Q: What is the target, and where does the binder sit?

A: It is an ATP-binding protein from Gammaproteobacteria, possibly a single domain. The site is a helical surface with adjoining loops. All structures and outcomes here are computed, so affinity comparisons reflect predictions rather than measurements.

Q: The target sequence is: METATTTLRLGAALENLDTLSNAFQRFVAPFALDPAAIYQMDLAASEAFSNIVRHGVNYDVRHNVDVTMSLSADAIAVTLTDSGRPIPADILQAVADKQRSFPEPGSLESWPESGIGLILIYSMMDEVRYRSADGRNELILIKNTTGDRT

The starting minibinder is: MSERERRALEELWDRLAEIFEEVGEPAVEAGDVPEDVQELFDRMINVAKMLDPDDEEADEVKEGSPEEKAEFIKRFIARMRRARR

Structure prediction before any mutation:
């Protein structure tokens, strides 16, 4: 059951990172959530937005990124939606595989420069979901909220 | 910081440390540190400060060269590994 939600639309420009972070902080402020979870989601959402700007739309400020923030009984979710180039499936698979298991020594593939951001996102979140269809890309960042048990 | 919060940050740190050793150290040794690798260093320094808020070196190194940041990160990695075994 969803307990709170908000949506904002940001131009695809790096100067909007502060606006995104401030909106997220305001969104979570009324709830007594775990500060580490808030910090990790703030960083992950910022990195996801940066990836879209740099690689999805190539700094074209005419594009927008829709950001939906939601809180349920057991999770914070932030969804970023854009109409740029999708994240390549082979990069997503490589990053997801490293989160679930670490390759044996000497078998690790070279990381592309743009992949570091995705690695950070997957490392900070409890779940990352991605869907690209009909010219729209949707990245869902999920962090479980366990700090409410204080 | 709760024990659960600290464990989550330590797991994040371990993940970042693996990335640092694989792409960060080689970039510094090559003398050409790309922008996203520099951003990785800055993020690691911020996580280190969260793990140890009293670390004054973390504050100073934020203004340092990529080489200085990498040396701090290497020392912090070693410190974290010793603390857990």
């Amino acid at each position: 059951m969803e307990t709170a939600t908000t949506t904002l639309r940001l131009g695809a420009a790096l100067e909007n990172l502060d606006t995104l972070s401030n909106a997220f902080q305001r969104f979570v402020a009324p709830f007594a959530l775990d500060p580490a979870a808030i910090y990790q989601m703030d960083l992950a959402a910022s990195e996801a937005f940066s990836n879209i700007v740099r690689h999805g739309v190539n700094y074209d400020v005419r594009h927008n990124v829709d950001v939906t923030m939601s809180l349920s009984a057991d999770a914070i979710a932030v969804t970023l939606t854009d109409s740029g180039r999708p994240i390549p499936a082979d990069i997503l698979q490589a990053v997801a595989d490293k989160q679930r298991s670490f390759p044996e020594p000497g078998s690790l593939e070279s990381w592309p420069e743009s992949g570091i951001g995705l690695i950070l996102i997957y490392s900070m979140m409890d779940e990352v979901r991605y869907r690209s269809a009909d010219g729209r890309n949707e990245l869902i960042l999920i962090k479980n909220t366990t700090g409410d048990r204080t | 910081m709760s024990e659960r919060e600290r464990r989550a940050l330590e797991e994040l740190w371990d993940r970042l440390a693996e990335i640092f050793e694989e792409v960060g150290e080689p970039a510094v040794e090559a003398g050409d540190v790309p922008e996203d690798v520099q951003e990785l260093f800055d993020r690691m320094i911020n996580v280190a400060k969260m793990l140890d808020p009293d670390d004054e070196e973390a504050d100073e190194v934020k203004e340092g060269s990529p080489e200085e940041k990498a040396e701090f990160i290497k020392r912090f990695i070693a410190r974290m590994r010793r603390a857990r075994r």

What does R15K do in the binder's first helix?

A: R15 has no reliable contacts, since the starting design cannot be placed confidently. With lysine, predicted affinity is far higher, and the mutation is kept. K15 rests against target Q40 and M124, despite the target's positive K143 nearby. The slimmer side chain may fit more easily.

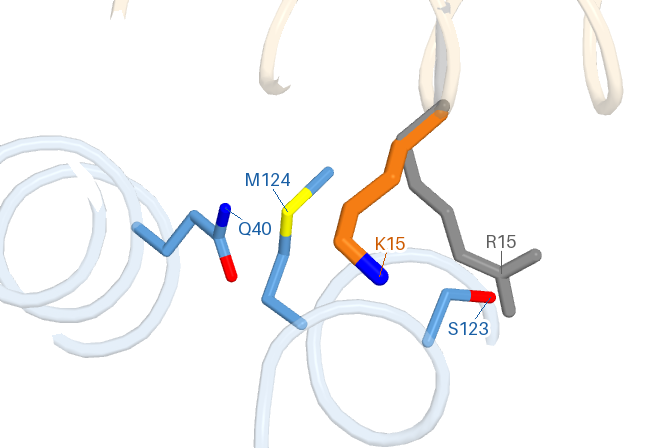
R15K near target Q40, S123 and M124, with the old binder overlaid on the new pose, the old side chain gray, the new orange and target residues blue. Only one of the repeated predictions is pictured each time, with dashes for its possible hydrogen bonds; the text follows the consensus of the predictions, so the two can differ.

Q: How does A8G compare with the best design so far?

A: A8 nestles against target P35, A36 and Y39. Predicted affinity is much lower with glycine, which only grazes A36. Neighboring contacts vanish too, suggesting that alanine's methyl group both fills space and steadies the helix.

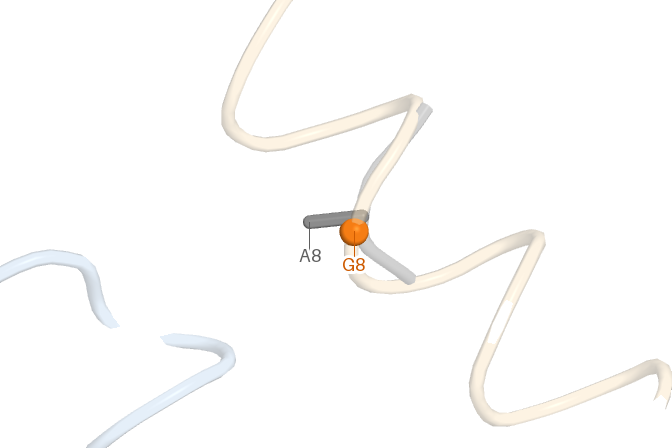
A8G, with the old binder overlaid on the new pose and no target residue close enough to draw.

Q: And E11D, a turn further along?

A: E11 hydrogen-bonds to target Q40. This candidate has lower predicted affinity. Aspartate makes no steady contact, probably because it is one carbon too short.

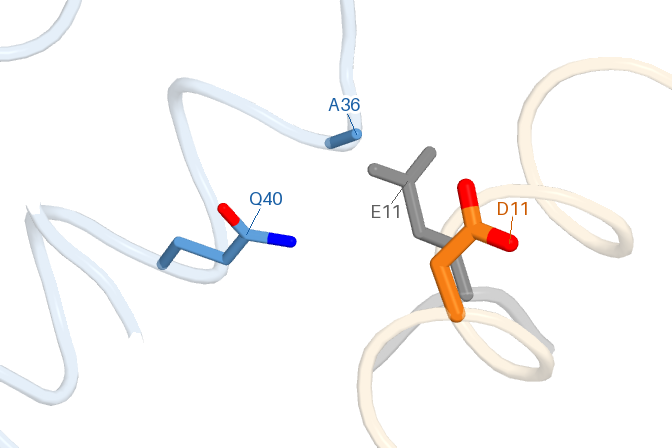
E11D beside target A36 and Q40.

Q: What about L40I, in the binder's second helix?

A: L40 lightly brushes target L120. Predicted affinity comes out lower, so leucine stays. Isoleucine actually sits more fully against L120, and contacts appear elsewhere, leaving the loss unexplained.

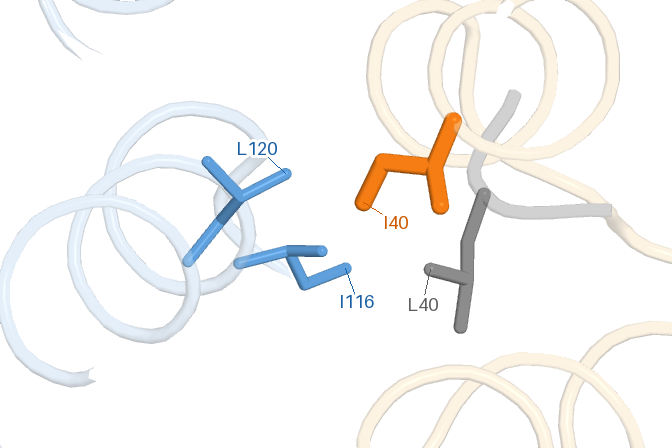
L40I beside target I116 and L120.

Q: And nearby V37I?

A: V37 leans on target I116. The mutation leaves predicted affinity far lower. Isoleucine still meets I116, but the binder shifts and its A8 loses target P35 and Y39. There may be no room for the extra carbon in the earlier pose.

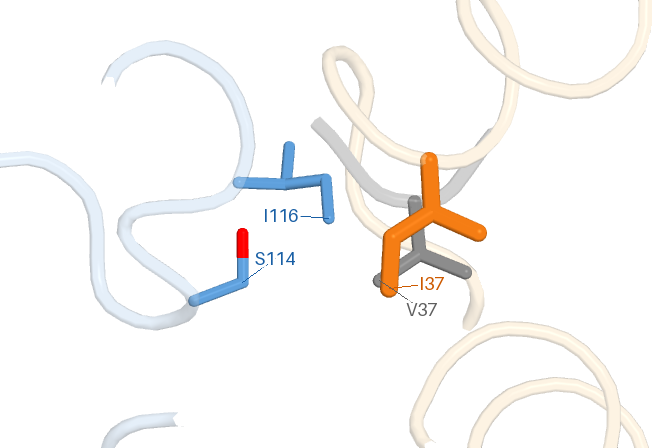
V37I with target S114 and I116.

Q: What happens with R4E, early in the first helix?

A: R4 lies against target P35. Predicted affinity is higher, making this the best design so far. E4 retains that contact, and binder M50 gains one with target Y39. The target's negative D34 is close to the glutamate, so local charge pairing does not explain the gain.

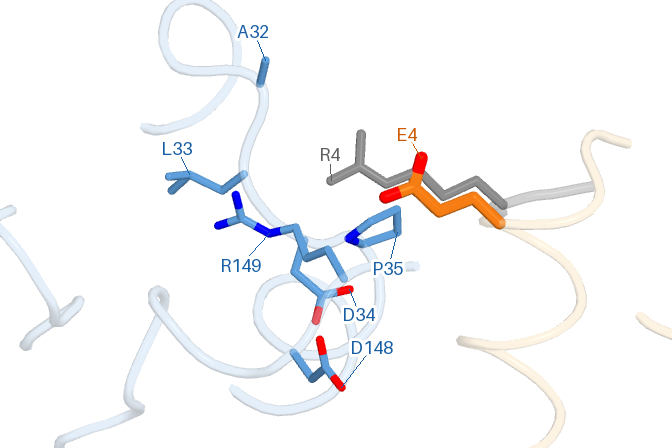
R4E with nearby target residues, including D34, P35 and R149.

Q: How about R43H in the second helix?

A: R43 contacts target L43 and forms a salt bridge with target E47. Histidine gives much lower predicted affinity. It keeps L43 but offers E47 only a hydrogen bond, while binder E4 and A8 lose contacts. Arginine's reach and charge probably both matter.

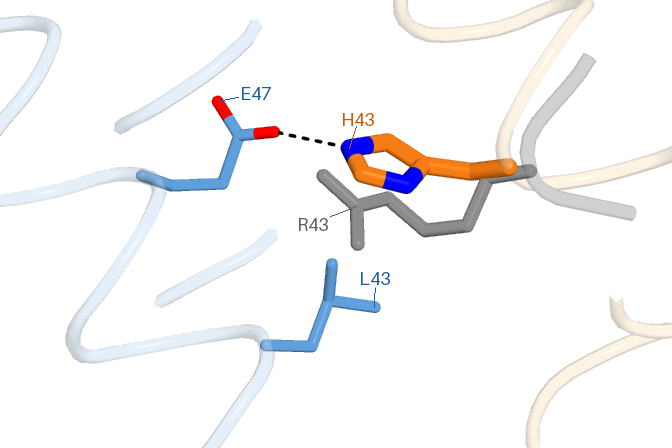
R43H facing target L43 and E47.

Q: What does reversing a charge with E11K do?

A: It replaces the glutamate that hydrogen-bonds to target Q40, and predicted affinity is lower. Lysine only skims Q40. Together with E11D, this suggests a need for a hydrogen-bond acceptor with enough reach.

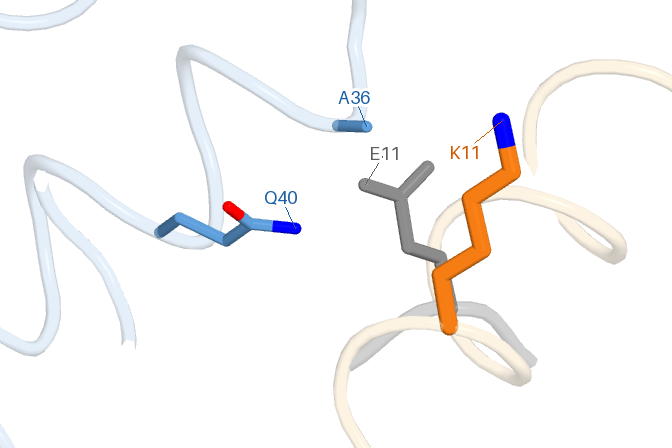
E11K beside target A36 and Q40.

Q: And E35Q, where the second helix begins?

A: E35 sits near target E113, another negative residue. Predicted affinity is about the same, and the mutation is not kept. Glutamine makes only glancing contact with E113, so any repulsion there seems to cost little.

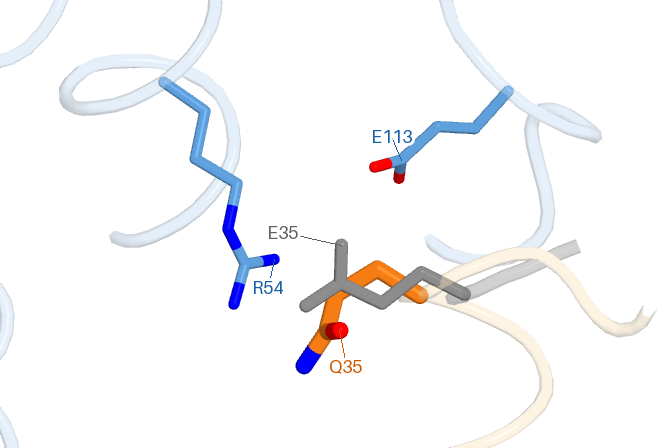
E35Q near target R54 and E113.

Q: How does L16M fare in the first helix?

A: L16 presses against target M124. Predicted affinity is far lower for this candidate. Methionine merely brushes target L120, and binder L9 and E11 lose target Y39 and Q40, respectively. Leucine's branched shape may seat the helix better.

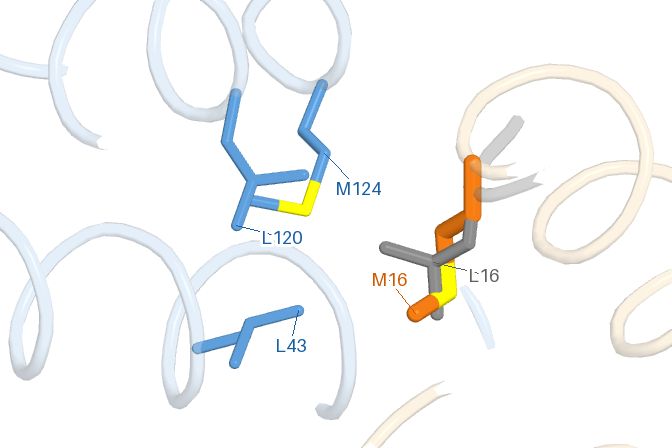
L16M among target L43, L120 and M124.

Q: What about E4W?

A: E4 touches target P35, near D34. Tryptophan makes predicted affinity much lower, and the binder can no longer be placed reliably. The ring may be too bulky, though there are no dependable contacts to confirm that.

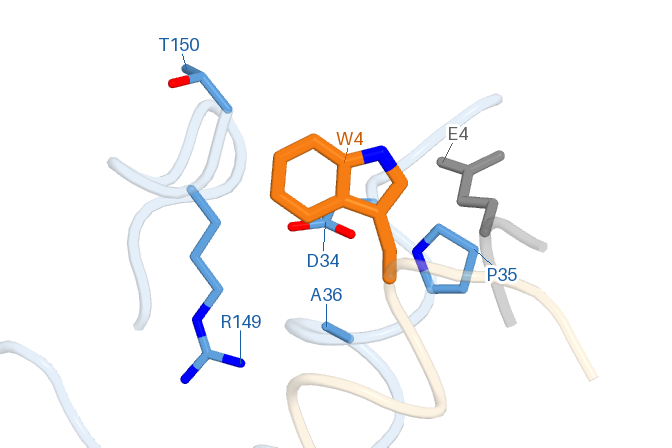
E4W with nearby target residues, including D34, P35 and A36.

Q: And K15L?

A: K15 lies along target Q40 and M124, near K143, and hydrogen-bonds to the backbone of target S123. With leucine, predicted affinity is far lower. It contacts only S123, and binder E4 and A8 lose contacts too. Lysine probably suits this spot by combining a long, slender stem with a hydrogen-bonding tip.

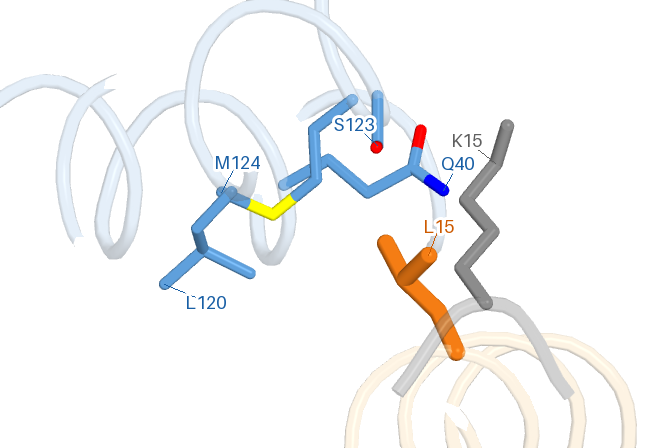
K15L among target Q40, L120, S123 and M124.

Q: What does P34N do in the loop before the second helix?

A: P34 has no steady target contact. Predicted affinity hardly changes, and proline stays. Asparagine grazes target E113 and S114. Binder D36 loses hydrogen bonds to the backbone of target G115 and I116, but new ones from binder D36 to target H55 and binder E39 to target S50 may compensate.

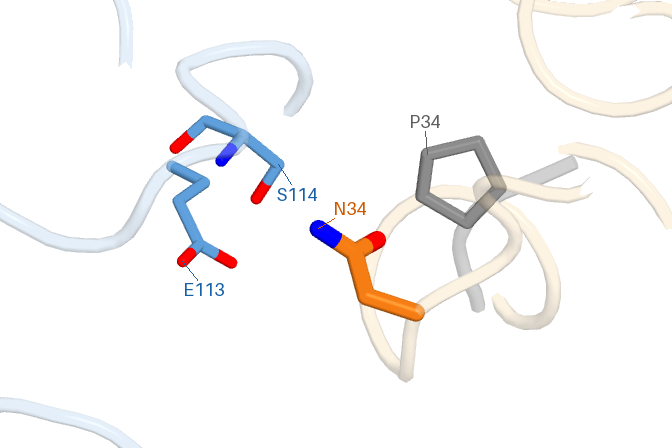
P34N near target E113 and S114.

Q: And L12P, in the middle of the first helix?

A: L12 rests on target M124. The result is much lower predicted affinity. The pose shifts, proline meets target L43 instead, and binder E11 and K15 lose their hold on target Q40. Proline lacks a backbone hydrogen-bond donor and likely distorts the helix.

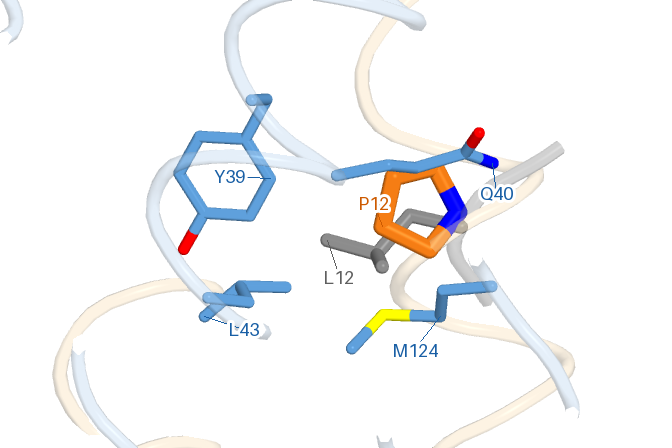
L12P among target Y39, Q40, L43 and M124.

Q: How about M50E, late in the second helix?

A: M50 lies against target Y39. Predicted affinity is far lower with glutamate, which finds no steady partner. A charged group is probably a poor substitute for methionine's nonpolar contact with the ring.

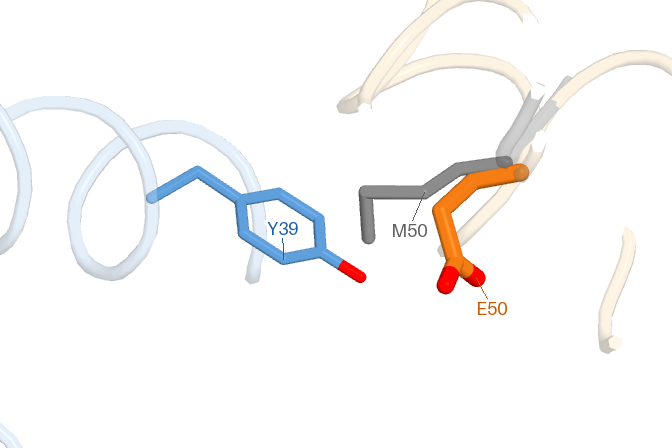
M50E beside target Y39.

Q: What happens with E39R in that same helix?

A: Binder E39 forms a salt bridge with target R54. Predicted affinity is higher, and this becomes the best design so far. Arginine bridges to target E113 instead and lies against R54 despite their shared charge. The new pairing and packing apparently outweigh the lost bridge.

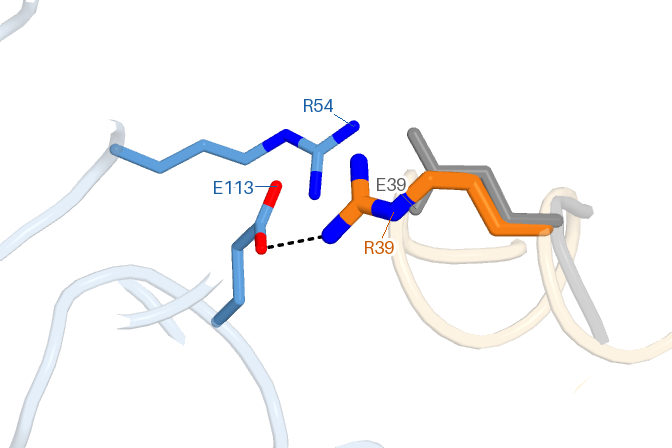
E39R with target R54 and E113.

Q: And E35P?

A: E35 still neighbors the target's negative E113. Predicted affinity is essentially unchanged, so glutamate stays. Proline just brushes target P112 and E113. It is probably tolerated because a helix's first turn does not need its backbone donors for helical bonds.

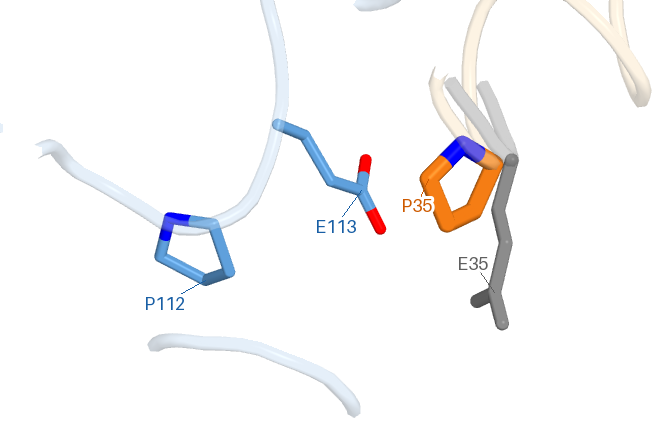
E35P near target P112 and E113.

Q: What does E4L do?

A: E4 sits against target P35, close to D34. Predicted affinity stays about level, and E4 is retained. Leucine also contacts P35, so negative charge seems unnecessary here. The gain from R4E may have come from removing arginine.

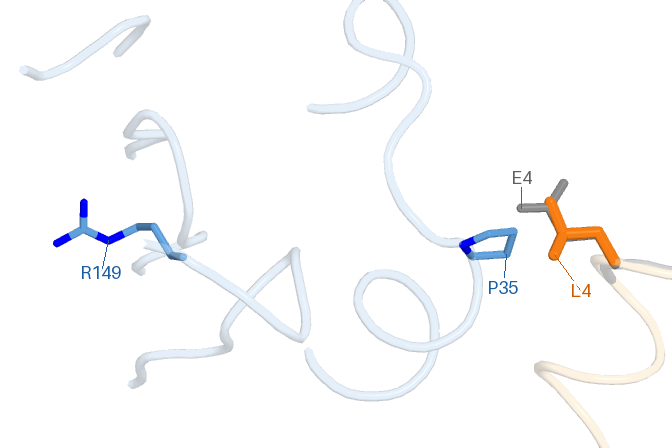
E4L near target P35 and R149.

Q: And E63K, in the third helix?

A: E63 makes no lasting contact with the target. Predicted affinity is about the same, and the mutation is left out. Lysine has no partner either, which likely explains the indifference, although binder L40 loses its contact with target I116.

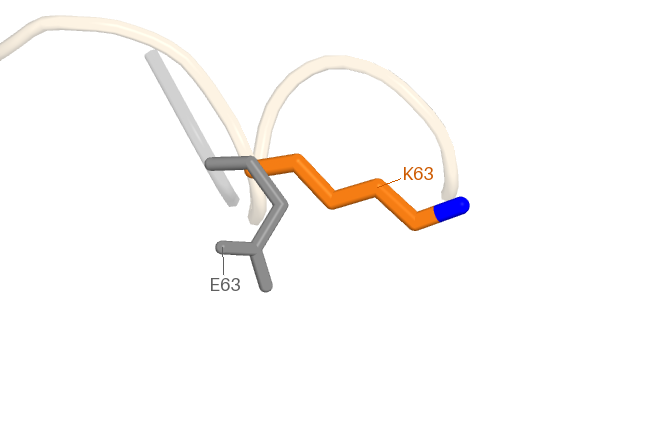
E63K, with no target residue close enough to draw.

Q: Which design comes out best overall?

A: The one carrying R15K, R4E and E39R, which has a confidently modelled interface and far higher predicted affinity than the start. Its sequence is: MSEEERRALEELWDKLAEIFEEVGEPAVEAGDVPEDVQRLFDRMINVAKMLDPDDEEADEVKEGSPEEKAEFIKRFIARMRRARR

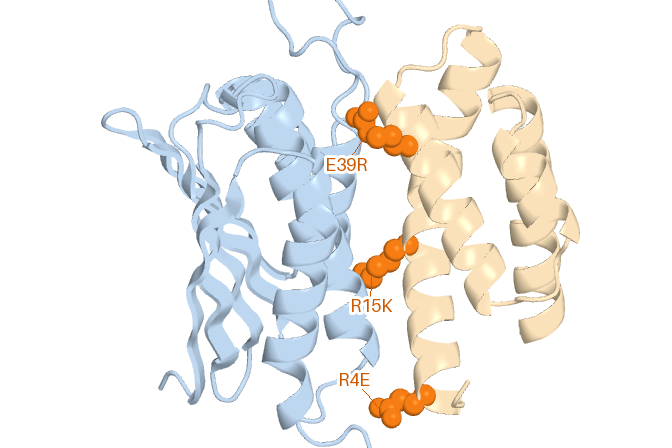
The final complex, with the target pale blue, the binder pale orange and the side chains changed by R4E, R15K and E39R as orange spheres.

Q: What does this target want from a binder?

A: The predictions favor two helices with closely fitted nonpolar side chains. Binder A8 supplies a small one against target P35, A36 and Y39, while binder L9 and M50 also cover Y39. Binder L12 and L16 meet target M124, binder I19 meets target I119 and L120, and binder V23, V37 and L40 gather around target I116.

Among polar residues, they favor binder E11 for target Q40, K15 for the target's S123 backbone, and R39 and R43 for salt bridges to target E113 and E47. Binder D36 also hydrogen-bonds to the target backbone from S114 to I116, and binder E22 pairs with target R100, though no candidate mutates either.

Binder positions 34, 35 and 63 tolerate the substitutions tried, and position 4 does better with glutamate or leucine than with arginine or tryptophan. The predictions argue against glycine or proline within the first helix, shortening E11, K15 or R43, and placing a negative charge at position 50. Even conservative swaps at binder L16, V37 and L40 lower predicted affinity, so shape appears to matter as well as nonpolar character.